User: The target is an echinoidin-like protein from Asterias: MAWKNPSLSKILFVLIVSTSNKVNGRCQKEGACPADWSKWGNNCYHFVENGLYWAQAQQHCVDIGGVLTAPHSREEEDYLLAWTNAGQLWINCNDISSEGTWECKEGTTTVDYRRWGSLPDNNDGGDGEDCAGMLSQGWNDISCTRWQEKFVCKQPIPIVWV

The starting binder is a nanobody: EVQLVESGGGLVQPGGSLRLSCAASDYSISGYVMGWYRQAPGKGREFVAAINLNDLTNYADSVKGRFTISRDNSKNTVYLQMNSLRAEDTAVYYCAADRFHYDKFDYWGQGTQVTVSS

Here is the predicted structure of the unmutated complex.
Amino acid sequence: MAWKNPSLSKILFVLIVSTSNKVNGRCQKEGACPADWSKWGNNCYHFVENGLYWAQAQQHCVDIGGVLTAPHSREEEDYLLAWTNAGQLWINCNDISSEGTWECKEGTTTVDYRRWGSLPDNNDGGDGEDCAGMLSQGWNDISCTRWQEKFVCKQPIPIVWV
Amino acid sequence: EVQLVESGGGLVQPGGSLRLSCAASDYSISGYVMGWYRQAPGKGREFVAAINLNDLTNYADSVKGRFTISRDNSKNTVYLQMNSLRAEDTAVYYCAADRFHYDKFDYWGQGTQVTVSS
């Protein structure tokens, strides 16, 4: 009740930018990110500070309704590293299926963006299967099973019908 | 150039404890993966423990639950707390540093002897 009555003592302009799309004659707009998720760009992000092994990190993101992040751009990387203040973050990239051939995925969708660090260091993951960690200097190839690492889960901003 | 100096080795009885220190000079350890390796006579170097830039840790199965790696960036020092020591822990312990490879340590200390004996 009371919160539908704006204060008469001051006028506060809050510019809320909403995107609206019509589907079958109905309007939709951006919803809010879930509790404990942060909004940036067109997505919601959730930081998992405790760290897990890569496969467990991937599954954890699925279990909470998202996917392990695979960055699409330098801007997304910079946001995630600054927001988390993490030295390194798992990303959803690995060469498990074919050594030296890296696949990055956002859910089932292939992501083509790459930002490997120094060439002599990052394409020499040894004989084992490797996963990727993201740092400010670029990506690093690390054993999928030897290290736990911090990570970020990602999901699209929800759509609501109006 | 990273210079690593280990200390804290010595003779200890089985079941005892020892704390190794690794002081770094010329570089801040905050940007490095820091690790401990050991080498018993006639054997190759064996991984013991490592700590990454986020203070996440990795241990060899033979020491998990007994050894703890930690770092103090303000003192530029890495520690290995060794509890419940056994005769098979007898070795020269080496501190190591790596910037980006995580499994390929480029910088090594001189080593410190740990002897577990009655």

Where do they meet?

Reply: On target strands carrying Asn140 to Ser143, and on loops including Gln88 and Arg146 to Lys150. The nanobody's Val33, Ala50, Asn52, Asn58 and Tyr102 gather around target Trp147. Numbering is sequential along each chain, not by an antibody scheme. All structures and binding changes here are computed, not measured.

User: In the binder's CDR3, Phe100 touches target Gln137 and hydrogen-bonds through its backbone to Asn140. Tyr102 hydrogen-bonds to target Gln88 and lies against Ile142 and Trp147. Which way does affinity move with F100W+Y102K?

Reply: Upward, by prediction, so this becomes the working design. Trp100 keeps the backbone bond, while Lys102 trades the ring's contacts for a salt bridge to target Asp141. That charge pairing may help, but neither substitution is isolated.

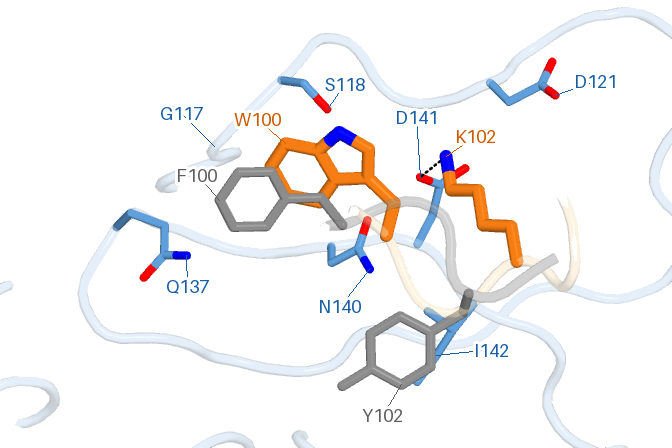
F100W+Y102K near target Asn140 and Asp141, with old side chains gray, new ones orange and target residues blue. Only one of the repeated predictions is pictured each time, with dashes for its possible hydrogen bonds; the text counts only contacts that most of the models share.

User: CDR2's Thr57 grazes target Trp147, and CDR3's Asp103 forms a salt bridge with target Arg146. Does T57Y+D103I improve binding?

Reply: No, predicted binding is far worse, with no reliable placement of the binder. Isoleucine cannot pair with arginine's charge, a plausible cause.

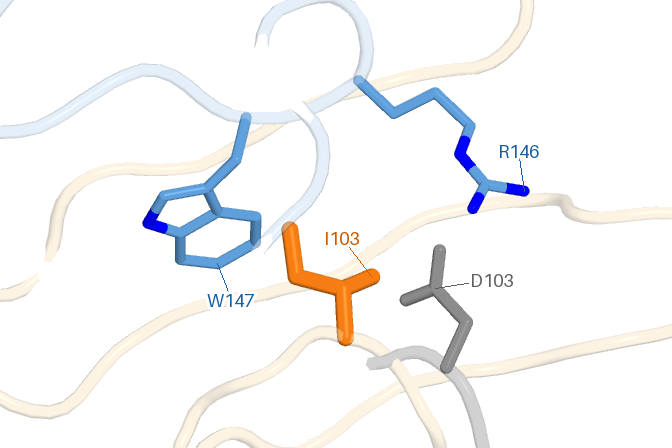
D103I beside target Arg146 and Trp147.

User: CDR2's Tyr59 has no lasting contact. CDR3's His101 hydrogen-bonds to target Gln88 and touches Ile142, while Lys102 pairs with Asp141. What does Y59F+H101R+K102Y do to the complex's strength?

Reply: It greatly weakens it in the model, and the binder shifts. Arg101 takes over target Asp141; Tyr102 hydrogen-bonds to Gln88 and Glu149 and touches Ile142 and Trp147. Phe59 remains uninvolved, and the binder's Asp103 loses its packing against Arg146. These contacts don't explain so large a drop.

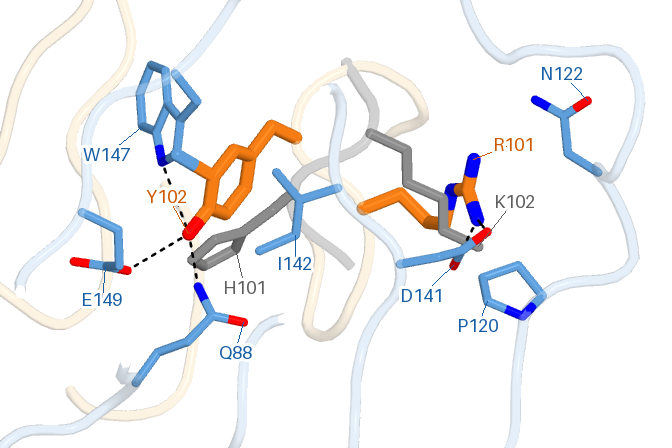
K102Y and H101R near target Gln88, Asp141 and Trp147.

User: In CDR2, Asn52 rests on target Trp147 and hydrogen-bonds to Glu149, which Leu56 also touches. Where does affinity go with N52V+L56H?

Reply: Sharply downward, the prediction says, and no dependable pose emerges. Valine cannot supply the amide's hydrogen bond, though histidine may share the blame.

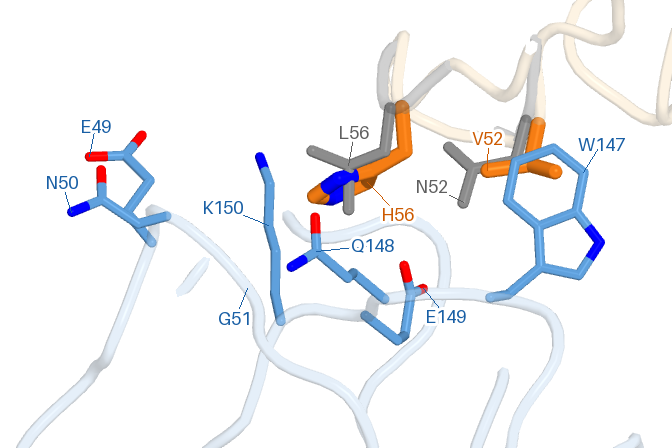
L56H and N52V near target Trp147 and Glu149, with the mutant laid onto the earlier pose.

User: Does N52V+H101R improve binding? It replaces the same asparagine and the histidine that bonds to target Gln88.

Reply: No, computed binding is much worse and the arrangement uncertain. Both substitutions have appeared in other losing mutants, so either could be responsible.

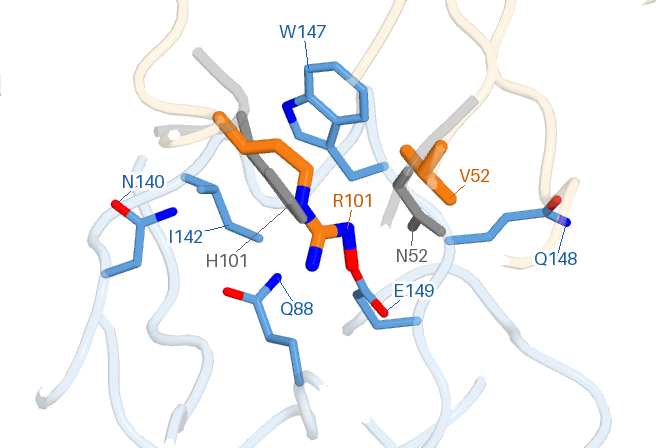
H101R and N52V near target Gln88, Trp147 and Glu149.

User: What does N52A+W100L do to the complex? Asn52 holds target Glu149, and Trp100's backbone holds Asn140.

Reply: It is predicted to weaken it severely, leaving no trustworthy pose. Leucine could still make the backbone bond, but alanine lacks the amide, again suggesting that Asn52 matters.

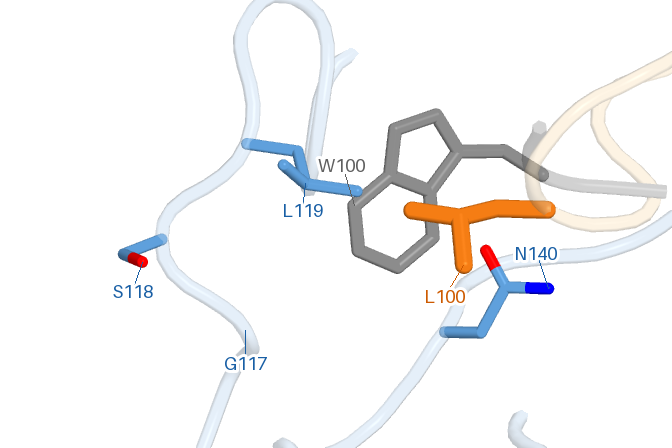
W100L near target Leu119 and Asn140.

User: Leu56 touches target Glu149, His101 meets Gln88 and Ile142, and CDR3's Lys104 has no persistent partner. Which direction does affinity take with L56N+H101V+K104A?

Reply: Steeply downward in the prediction, with the binding mode unresolved. Losing leucine's greasy surface or histidine's hydrogen bond could explain it.

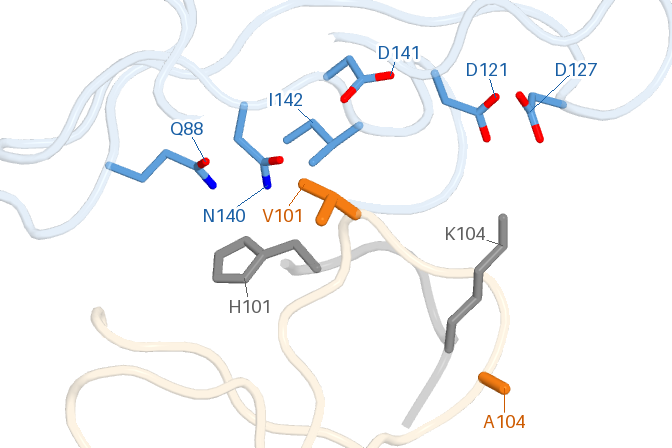
H101V and K104A near target Gln88, Asp121 and Ile142, with the mutant laid onto the earlier pose.

User: CDR2's Asn58 touches target Trp147 and hydrogen-bonds to Arg146's backbone; Trp100 bonds to Asn140. Is binding improved by N58D+W100G?

Reply: No, modelled binding is far worse, and the pose moves. Asp58 keeps Trp147 but loses its bond, while Gly100 only brushes target Asp141 to Ser143. The binder's Asn52 and His101 gain bonds to the backbone of target Gln148 and Asp141, respectively. Aspartate cannot donate a hydrogen bond, and glycine may loosen CDR3.

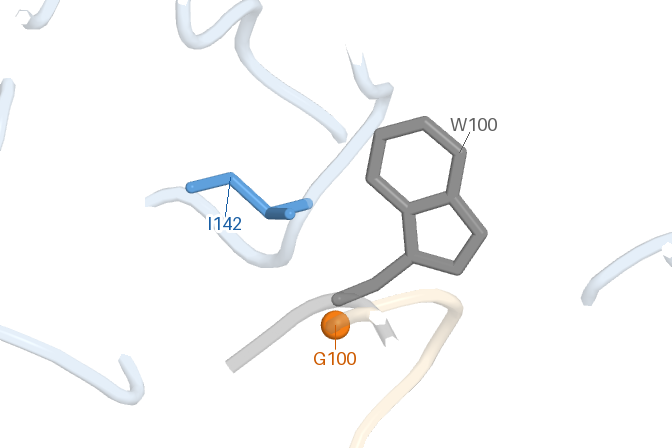
W100G near target Ile142, with the old binder laid onto the new pose.

User: With Leu56 against target Glu149 and Trp100 at Asn140, how does L56G+W100R affect the complex?

Reply: It should weaken it greatly, according to the model, which finds no convincing fit. Removing two large hydrophobic side chains may cost packing or alter the loops.

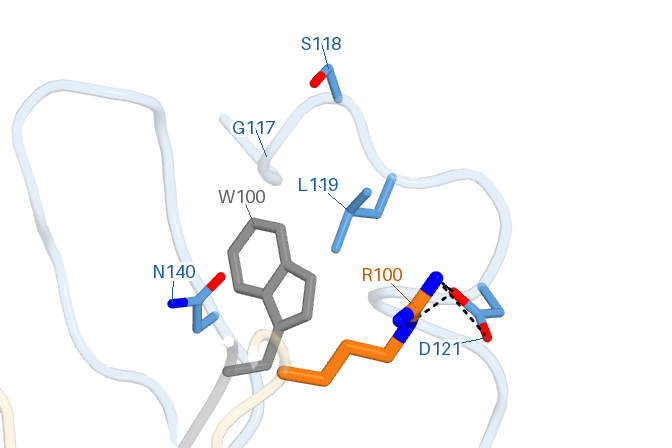
W100R near target Leu119, Asp121 and Asn140.

User: CDR2's Ala50 sits against target Trp147, and Lys102 pairs with Asp141. Which way does A50E+K102I move affinity?

Reply: Far downward, as computed, without a credible pose. Glutamate probably crowds the tryptophan with a charge, and isoleucine forfeits the salt bridge.

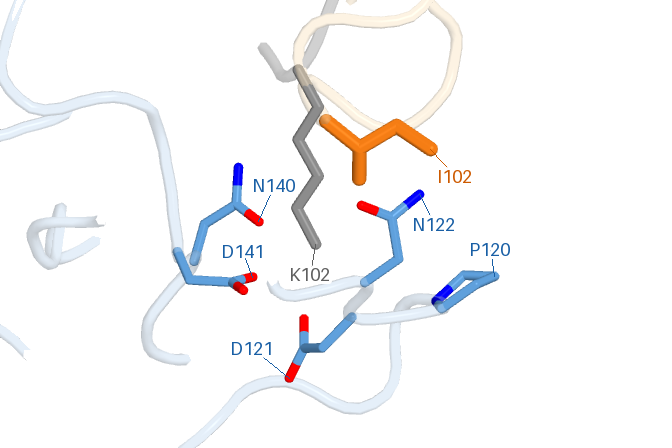
K102I near target Asn140 and Asp141.

User: CDR2's Ile51 only skims target Trp147, and Lys102 still has its Asp141 bridge. Does I51W+K102Y improve binding?

Reply: Yes, predicted binding is far better, making this the working design. The binder shifts, and the restored Tyr102 hydrogen-bonds to target Gln88 and Glu149 while lying against Ile142 and Trp147. Binder Asn52 and Asn58 switch their bonds to target Gln148's backbone, and framework Phe47 meets Arg146 as Asp103 loses packing there.

Trp51 has no stable target contact, so it may act by reshaping CDR2. Tyrosine's return alone is no sure explanation, since it also occurred in a losing mutant.

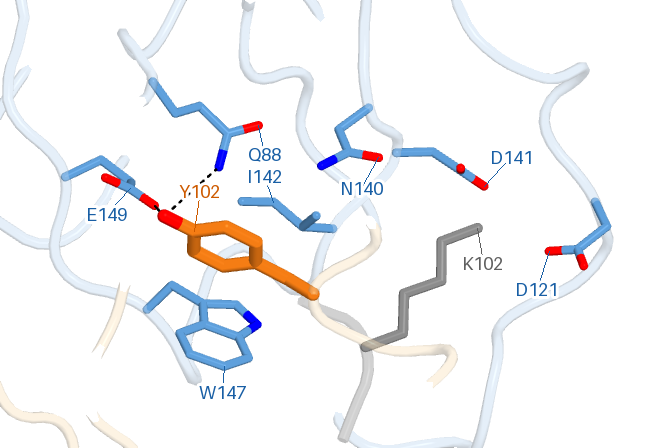
K102Y among target Gln88, Asp141, Ile142, Trp147 and Glu149.

User: Asn52 now bonds to target Gln148, and Tyr102 to Gln88 and Glu149. CDR2's Asn54 bonds to Glu149 and the backbone of Gly87 and Gln88. What does N52H+N54Q+Y102R do to the complex?

Reply: It weakens it drastically in the prediction, and the pose becomes doubtful. The replacements can all hydrogen-bond, but their different reach probably misfits this network.

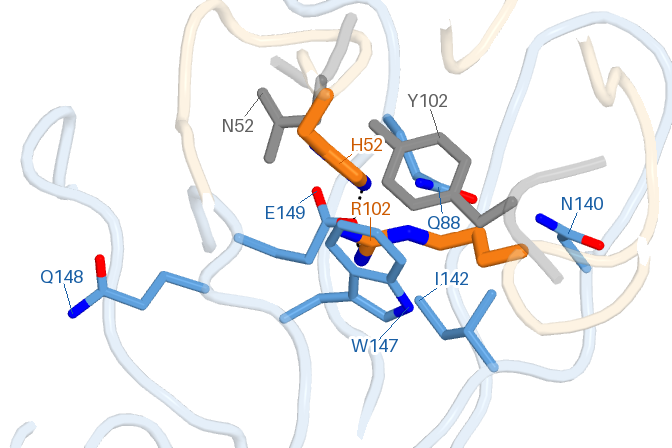
Y102R and N52H near target Gln88, Trp147 and Glu149.

User: Ala50 contacts target Trp147, and Thr57 lightly touches Gln148. Where does A50S+T57D take affinity?

Reply: A long way down, by prediction. Ser50 still touches the tryptophan, and Asp57 has no regular partner. Binder Asn52 regains target Glu149, but it and Val33 lose Trp147, and Phe47 loses Arg146. The added polarity may disturb the packing around the tryptophan.

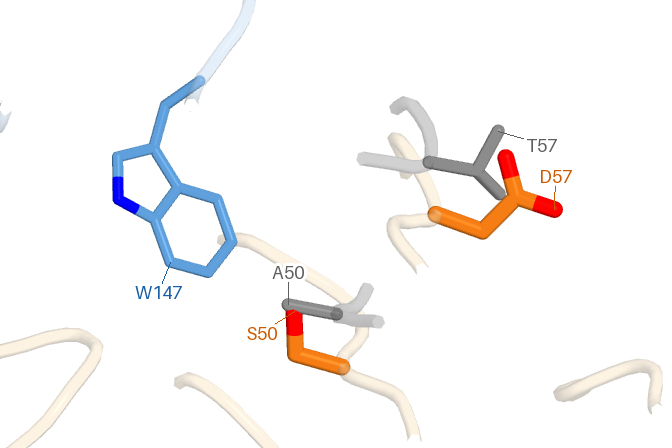
A50S and T57D near target Trp147.

User: Leu56 touches target Glu149, Asn58 holds Trp147 and Gln148, and Tyr102 spans Gln88 to Trp147. Does L56V+N58S+Y102I improve binding?

Reply: No, it is expected to be much worse, with no settled pose. Every side chain shrinks, probably leaving gaps, and tyrosine's hydroxyl disappears.

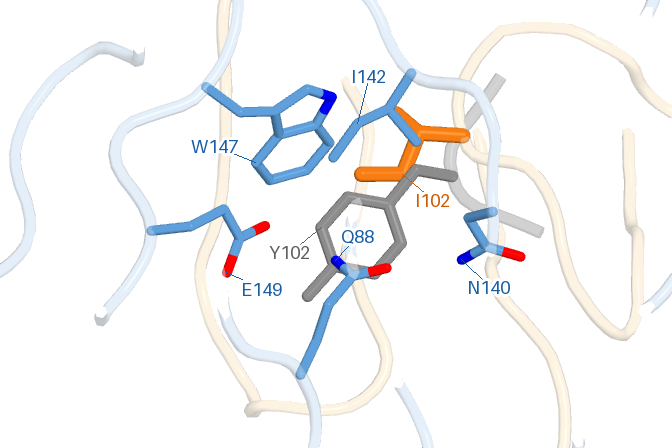
Y102I near target Gln88, Ile142 and Trp147.

User: Leu56 lies against target Glu149. Asp103 pairs with target Arg146 and hydrogen-bonds to Trp147 and Ser143's backbone, while Lys104 now pairs with Asp121 and touches Asp124. What does L56I+D103E+K104H do to the complex?

Reply: It strengthens it in the model, and is carried forward. Ile56 adds target Gln148. Glu103 keeps the polar bonds and packs against Ile142 instead of Trp147. His104 gives up the salt bridge, just brushing target Asn122 and Asp124, and binder Asn52 regains Glu149. Improved packing may outweigh the lost bridge, though no substitution can be credited alone.

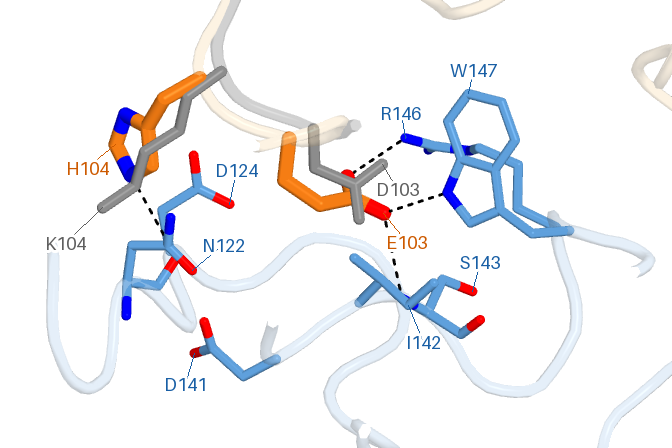
D103E and K104H near target Asp124, Ile142, Arg146 and Trp147.

User: Which design is best overall?

Reply: That one, I51W+L56I+F100W+D103E+K104H relative to the start, with far better predicted binding and a confidently modelled interface.

Its sequence is: EVQLVESGGGLVQPGGSLRLSCAASDYSISGYVMGWYRQAPGKGREFVAAWNLNDITNYADSVKGRFTISRDNSKNTVYLQMNSLRAEDTAVYYCAADRWHYEHFDYWGQGTQVTVSS

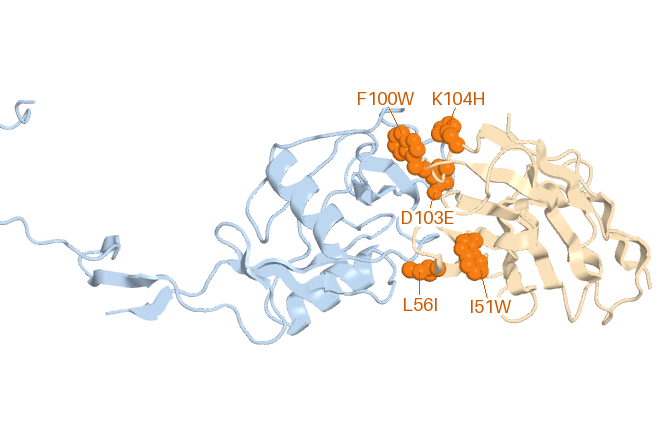
The whole final complex, with the target pale blue, the binder pale orange and side chains differing from the start as orange spheres.

User: What does this target want from a binder?

Reply: The predictions favor enclosing target Trp147 with binder Val33, a small nonpolar Ala50 and an aromatic Tyr102, whose hydroxyl reaches Gln88 and Glu149. They favor short amides at binder positions 52, 54 and 58 for target Glu149 and nearby backbone, and an acid at 103 for Arg146. Leucine or isoleucine suits 56, and the best design has His101 and tryptophans at 51 and 100, the latter covering target Gly117, Leu135, Gln137 and Asn140.

They disfavor replacing Asn52, putting polar residues at 50, shrinking 56 or 100, and using isoleucine at 102 or 103. Every mutant combines substitutions, so these individual preferences remain inferences.